Mutating a nanobody against ZapA

The target was ZapA from Sphingomonadales, a bacterial cell division protein. The site was a mostly helical surface, with hydrophobic side chains bordered by charged ones. All structures and outcomes here are predictions from a structural model, and none was verified by measurement.

Target sequence: MNDVKLSLGKRTYTLACAEGEEDHLRHLAGMVDARLAAIGADLMGQTEAKNLLIAALILADEVHEAKKATPTSSDRDDSLADLLETLAERLEKSAAKLERTSQGA

Starting nanobody: QVQLVESGGGLVQPGGSLRLSCAASGFAIRSIAMTWVRQAPGKGPEWIATILISGPTIYDDSTKGRFTISRDNAKNTLYLQMTSLKPEDTALYYCAKLGDSDGGSYGSYPFYRGPGTQVTVSS

In silico complex, binder last:
């Protein structure tokens, strides 16, 4: 068990982690810190909690948008289902029309 | 070759209005959160507003109600509409884009900003 120091804005945090996980945790902290840096969160103008909330909202929004790009969305399935239902109805009507024509023949 | 270029600054009287533009190239502005920041002489950078990828906007309390962030995805341009301007709004205004998630190391994660556009509010 090792300690890793993570700098986020002007604050340093220490977390315990398993040996060998330090570089990955530093990478994840870098992603958070980039959002803090982009909003100027090394400034003394806002509380640490508010700065982290803004960074978290930016990251959550990125995750939300990434999930929409993955084709498991129920909205896409609903649209596809509507299209397939419409095609099925048209095929059923065409089949019924063809069947009646054949019987009349 | 990410590039951000701000414009629309200038000299304006107290109570006046300005609209700042940030023309983006090298990336789609709709694909990432975009931020306006200002810096007055002798002071550190101050966050103003962020527009999230999905569209919501969030603002610093000091400019809330007076400043509005928006974007035009077709023109790849970010805007800051400023109204009821005060002398304390005098600053260099610039837009900022986060760097990609895989492009940086701890403590040095890249981000992009433009050179800024000066806003001066004076009688």
């Amino acid at each position: 068990m090792n300690d890793v120091k993570l700098s986020l804005g002007k604050r340093t945090y220490t977390l315990a982690c398993a040996e060998g996980e330090e570089d990955h945790l530093r990478h994840l902290a870098g992603m958070v810190d980039a959002r803090l840096a982009a909003i100027g969160a090394d400034l003394m103008g806002q509380t640490e909690a508010k700065n982290l909330l803004i960074a978290a909202l930016i990251l959550a929004d990125e995750v939300h948008e990434a999930k929409k790009a993955t084709p498991t969305s129920s909205d896409r399935d609903d649209s596809l289902a509507d299209l397939l239902e419409t095609l099925a109805e048209r095929l059923e009507k065409s089949a019924a029309k063809l069947e009646r024509t054949s019987q009349g023949a | 070759q990410v590039q951000l270029v701000e414009s629309g600054g200038g000299l304006v009287q107290p109570g006046g209005s300005l609209r700042l533009s940030c023309a983006a190239s090298g990336f789609a502005i709709r694909s990432i959160a975009m931020t306006w920041v200002r810096q007055a002489p002798g002071k550190g950078p101050e966050w103003i507003a962020t527009i999230l990828i999905s569209g919501p906007t969030i603002y610093d309390d000091s400019t809330k109600g007076r400043f509005t962030i928006s974007r035009d995805n077709a023109k790849n341009t970010l805007y800051l509409q400023m109204t009821s301007l005060k002398p304390e709004d005098t600053a260099l205004y610039y837009c900022a884009k986060l760097g990609d998630s895989d492009g940086g190391s701890y403590g040095s994660y890249p981000f992009y900003r433009g050179p800024g556009t000066q806003v001066t509010v004076s009688s």

Numbering runs sequentially along each chain and follows no antibody scheme. At the start, binder Ala33, Thr50 and Leu52 gathered around target Ile58, while binder Thr35 and Trp47 met target Ile39. Binder Ile53 and Ser54, in CDR2, hydrogen-bonded to target Asp61, and CDR3 lay along the helix bearing target Met31 and Arg35. This design was the first running best.

Variant 1. The predicted binding of L52K+I53R fell far below that of the running best. Binder Leu52 had rested on target Ile58 and Asp61, and binder Ile53 on target Glu62 and Glu65. Positive charges might seem suited to these acids, but the variant could not be placed reliably, suggesting that the nonpolar packing mattered more.

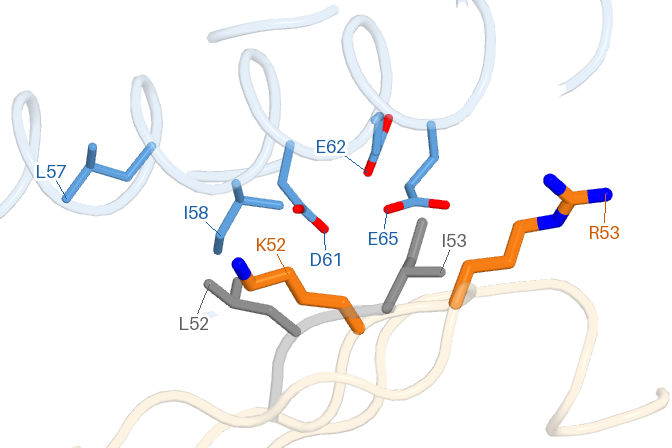
L52K+I53R beside target Leu57, Ile58, Asp61, Glu62 and Glu65, with old side chains gray, new ones orange and target residues blue. Throughout, dashed lines are the polar contacts of just the one model drawn; the text counts only contacts that most of the models share.

Variant 2. I29V+G99A+S101Y left predicted affinity about level. None of the new residues held a steady contact, and binder Tyr109 lost its packing against target Met31 at no evident cost. The starting design was kept.

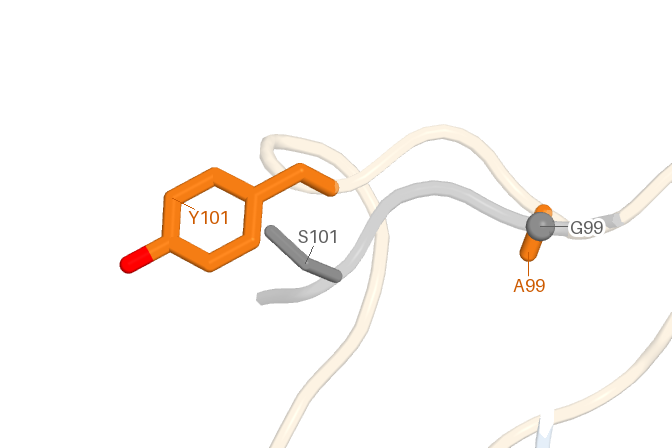
S101Y and G99A, with the old binder laid onto the new pose and no target residue near enough to draw.

Variant 3. In the model, T35W+L98M+Y109L seemed unfavorable to binding. The original residues had covered target Ile39 and a stretch from Gly30 to Ala38. Tryptophan may have crowded the space that threonine filled, but without a dependable pose the cause remained open.

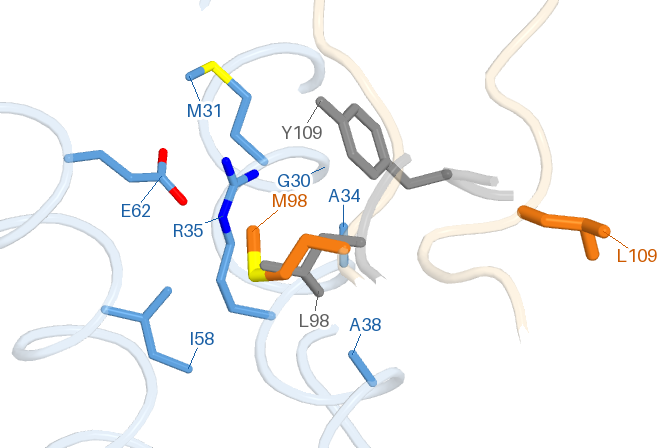
L98M and Y109L laid onto the earlier pose, near target Met31, Ala34, Arg35 and Ala38.

Variant 4. In this binder, L52R+S54L+Y106M sharply reduced predicted binding. The mutations removed the leucine on target Ile58 and the hydroxyls of two residues that had hydrogen-bonded to target Asp61 and the backbone of target Ser7. Any of these losses could have contributed, and no trustworthy pose emerged to separate them.

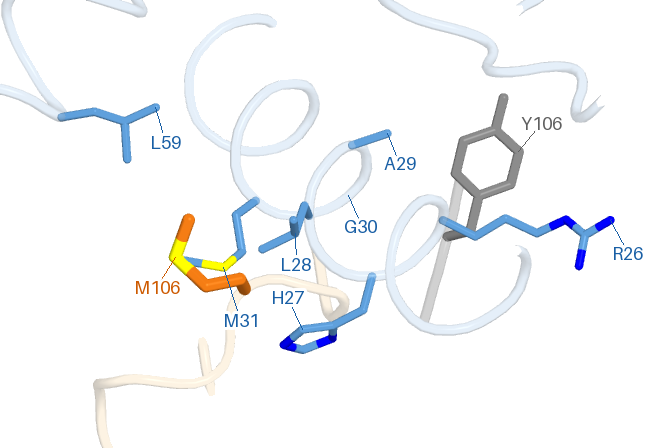
Y106M laid onto the earlier pose, near target Arg26, His27 and Ala29.

Variant 5. The likely effect of A33F+S54H+D102V was that modelled binding became neither stronger nor weaker. Binder Phe33 kept target Ile58 and also reached Arg35 and Ala38. Binder His54 hydrogen-bonded to target Asp61 and Glu65, plausibly standing in for serine, while binder Val102 made no lasting contact. None was carried forward.

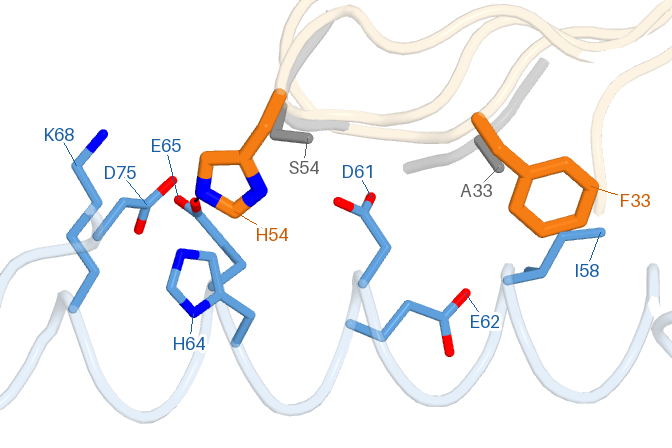
S54H and A33F with target Ile58, Asp61, His64 and Glu65.

Variant 6. Checked in silico, I58L+L98P+S101Y looked like a large upgrade, and it became the running best. Binder Pro98 retained leucine's contacts with target Arg35 and Ala38, perhaps while stiffening CDR3. Binder Tyr101 packed against target Met31, which serine had only grazed, whereas binder Leu58 eased away from target Ile54. The pose shifted, and target Lys50 met binder Trp47 and exchanged its salt bridge with binder Asp61 for one with binder Asp60. No single mutation could claim the gain.

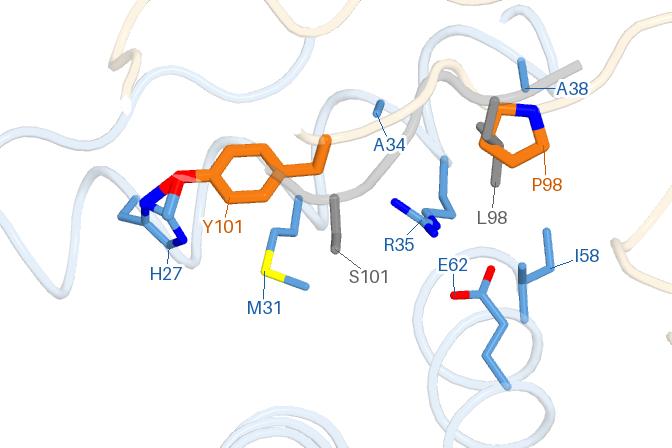
L98P and S101Y with target Met31, Ala34, Arg35 and Ala38.

Variant 7. L58W+Y106L underperformed the new running best in predicted binding. Binder Trp58 spread over target Leu53, Ile54 and Leu57, but binder Leu106 lost tyrosine's contact with target His27, and binder Tyr101 left target Met31. The added hydrophobic packing apparently did not make up for a looser CDR3.

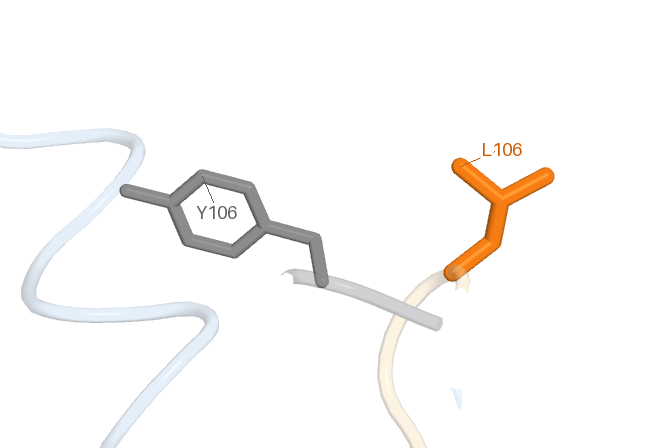
Y106L, with the old binder laid onto the new pose and no target residue within drawing range.

Variant 8. T35I+G103Q gave roughly equal predicted affinity and was not kept. In a shifted pose, binder Ile35 touched target Ala38 as well as Ile39, while binder Gln103 found no stable partner. Isoleucine is branched like threonine, which may explain why it was tolerated where the tryptophan variant had suffered.

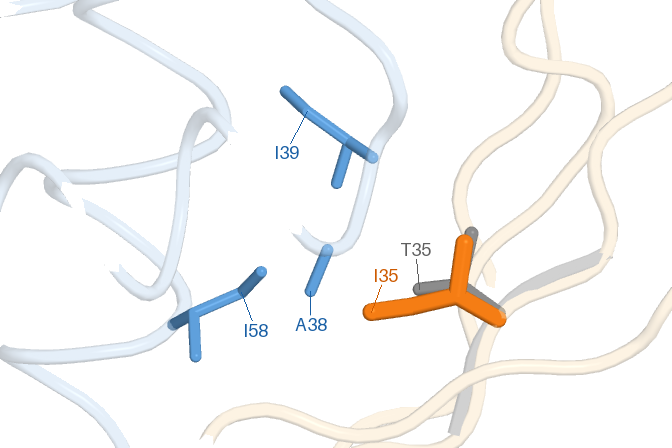
T35I near target Ala38, Ile39 and Ile58, with the old binder laid onto the new pose.

Variant 9. Placed in the running best, A33L+P98V+Y101F appeared strongly unfavorable to modelled binding. Binder Leu33 stayed on target Ile58 and binder Phe101 met target His27, Gly30 and Met31, but binder Val98 lacked proline's contact with target Arg35. The pose moved, taking binder Thr35 and Val37 off target Ile39. New polar contacts, including a salt bridge from binder Asp100 to target Arg35, seemingly could not compensate.

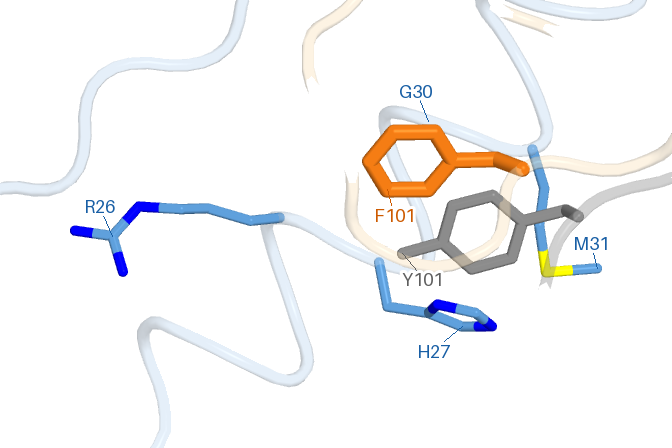
Y101F near target His27, Gly30 and Met31, with the old binder laid onto the new pose.

Variant 10. G104K+S105P+F111A did not appreciably alter predicted binding and was set aside. Binder positions 104 and 105 stayed off the target. Binder Ala111 still reached target Ala37 and Ala38, so the aromatic ring appeared dispensable here.

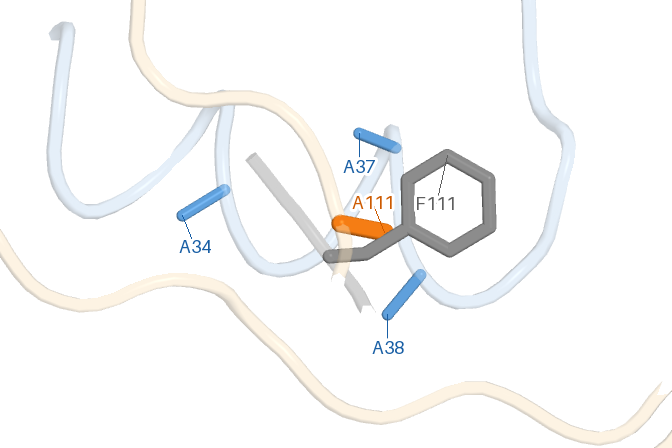
F111A with target Ala34, Ala37 and Ala38.

Variant 11. With G99P+Y109W+P110A, binding was expected to stay much the same. Binder Pro99 gained target Ala34, and binder Trp109 covered target His27, Gly30, Met31 and Ala34, while binder Ala110 remained free. Covering more of this helix brought no evident benefit, and the running best stood.

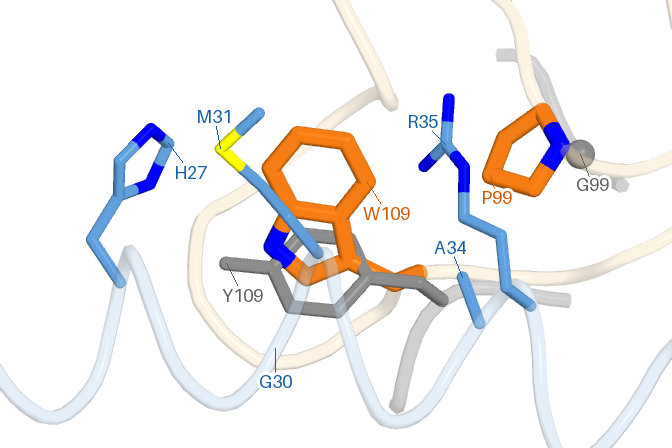
Y109W and G99P with target His27, Gly30, Met31 and Ala34.

Variant 12. In the computation, S54Y+Y109W looked like a downgrade. Binder Tyr54 gave up serine's hydrogen bonds to target Asp61 for one to Glu65, packing by target His64 and Lys68 as the pose shifted. Binder Trp109 again lay on target Met31. Since variant 11 had tolerated that tryptophan, the lost bonds were the likelier cause, especially as histidine in variant 5 had preserved one.

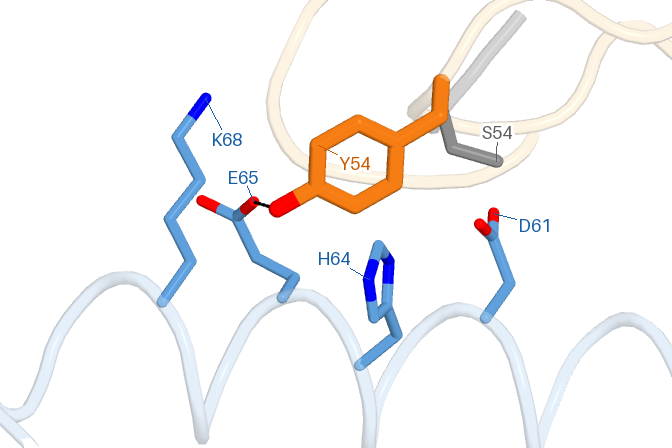
S54Y with target Asp61, His64, Glu65 and Lys68.

Variant 13. The modelled binding of G99P+Y106S fell short of the running best. Binder Pro99 again met target Ala34, but binder Ser106 lost target His27, and a change of pose separated binder Trp47 from target Lys50. Proline had been tolerated in variant 11, which pointed tentatively to the missing tyrosine.

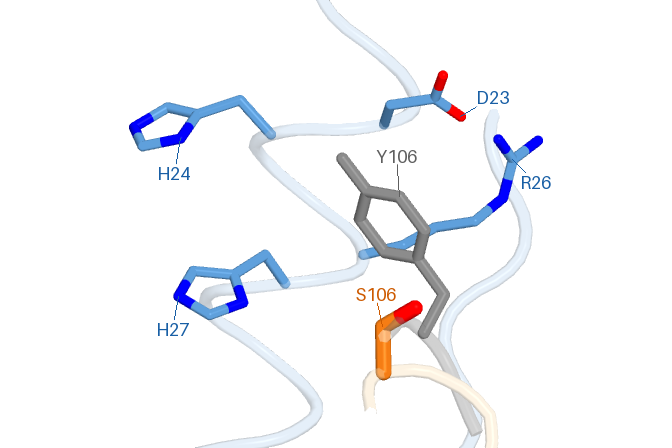
Y106S with target Asp23, His24, Arg26 and His27.

Variant 14. L52R+K97L brought a predicted loss of affinity. In a shifted pose, binder Arg52 formed a salt bridge with target Glu85 but left target Ile58, and binder Tyr101 came off target Met31. Binder position 97 only brushed target Ala38 before and after. The new charge pair was probably a poor trade for leucine's packing.

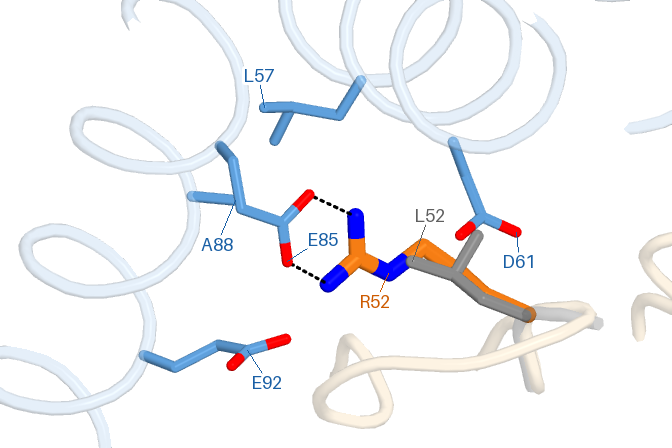
L52R near target Leu57, Asp61 and Glu85, with the old binder laid onto the new pose.

Variant 15. A33Y+F111A seemed highly unfavorable to computed binding. Binder Tyr33 extended to target Arg35 and Ala38, while binder Ala111 lost target Ala37. As the pose moved, framework residues Val37, Pro45 and Trp47 lost target Ile39, Gly40 and Lys50, respectively. F111A had been tolerated before, so tyrosine may have wedged the surfaces apart. Phenylalanine had fitted there in the starting design, however, so bulk alone was not a sufficient explanation.

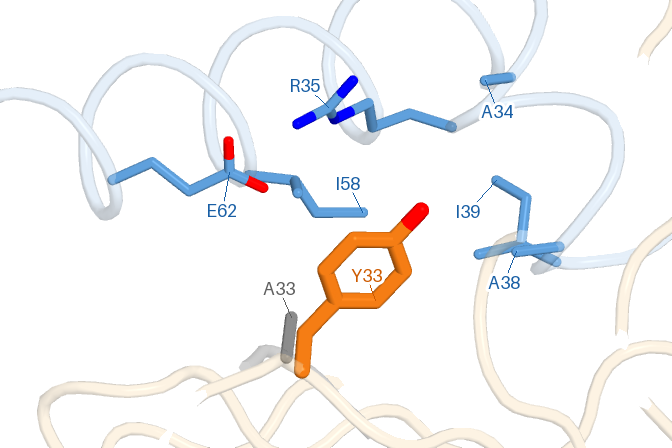
A33Y with target Arg35, Ala38, Ile39 and Ile58.

Variant 16. In this binder, Y101D+G104Y boosted predicted binding, and both mutations entered the running best. Binder Asp101 kept the contact with target Met31 and added a salt bridge to target Arg35, despite the nearby negative charge of target Glu62. Binder Pro98 also gained target Ala34. Binder Tyr104 made no steady contact, so the salt bridge was the likelier explanation, though it was not tested alone.

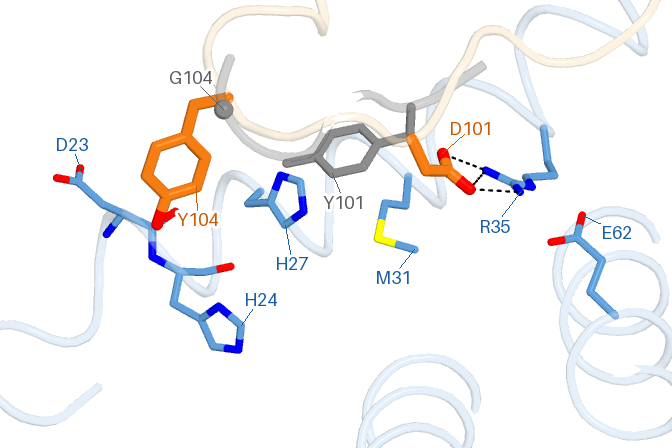
Y101D+G104Y with target His27, Met31, Arg35 and Glu62.

Variant 17. The predicted effect of L52K+G103S was much weaker binding. Binder Lys52 stayed against target Asp61 but lost target Ile58 as the pose shifted, and binder Ser103 lacked glycine's glancing contact with target His27. Again, a charged side chain seemed unable to replace leucine on a hydrophobic partner.

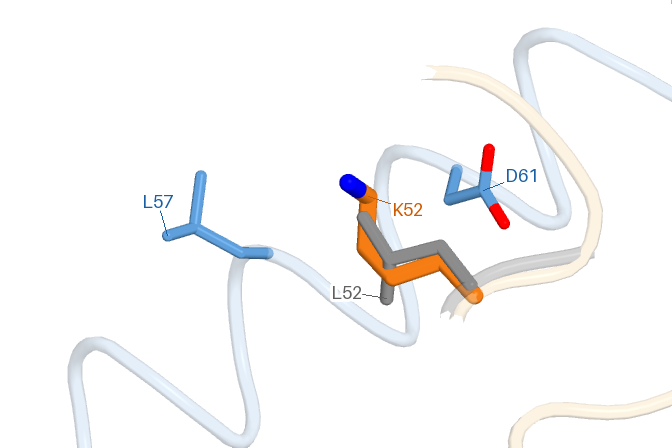
L52K near target Leu57 and Asp61, with the old binder laid onto the new pose.

The best design overall was variant 16, which carried I58L+L98P+S101D+G104Y relative to the start. It was predicted to bind far better than the starting nanobody, with a confidently modelled interface.

Final nanobody: QVQLVESGGGLVQPGGSLRLSCAASGFAIRSIAMTWVRQAPGKGPEWIATILISGPTLYDDSTKGRFTISRDNAKNTLYLQMTSLKPEDTALYYCAKPGDDDGYSYGSYPFYRGPGTQVTVSS

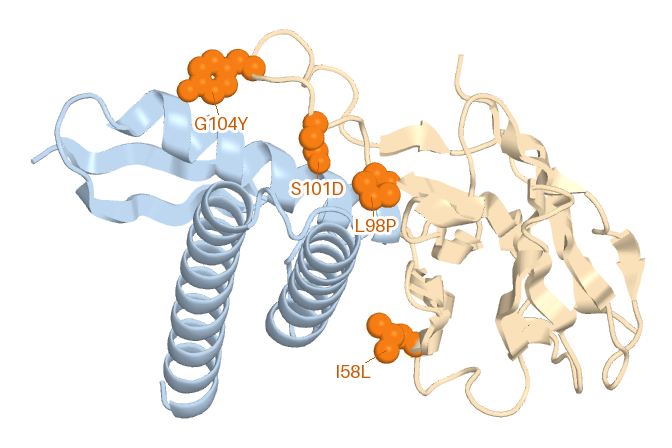
The whole final complex, with the target pale blue, the binder pale orange and side chains that differ from the start as orange spheres.

Against this target, the predictions favored a close nonpolar fit: binder Ala33, Thr50 and Leu52 around target Ile58, and binder Thr35, Val37 and Trp47 over target Ile39. Around that core they favored well-placed polar partners, with binder Ile53's backbone and Ser54 hydrogen-bonding to target Asp61, and binder Asp60 and Asp101 pairing with target Lys50 and Arg35. The better designs also set a compact proline at binder position 98 against target Arg35 and Ala38.

The predictions disfavored every variant that put a positive charge at binder position 52 or replaced binder Tyr106, although that tyrosine was not among the final contacts. Large side chains at binder positions 33, 35 and 54 were neutral at best. Because mutations always came in groups, these preferences are inferences, but they suggest preserving the core packing and the bonds to target Asp61 before covering more surface.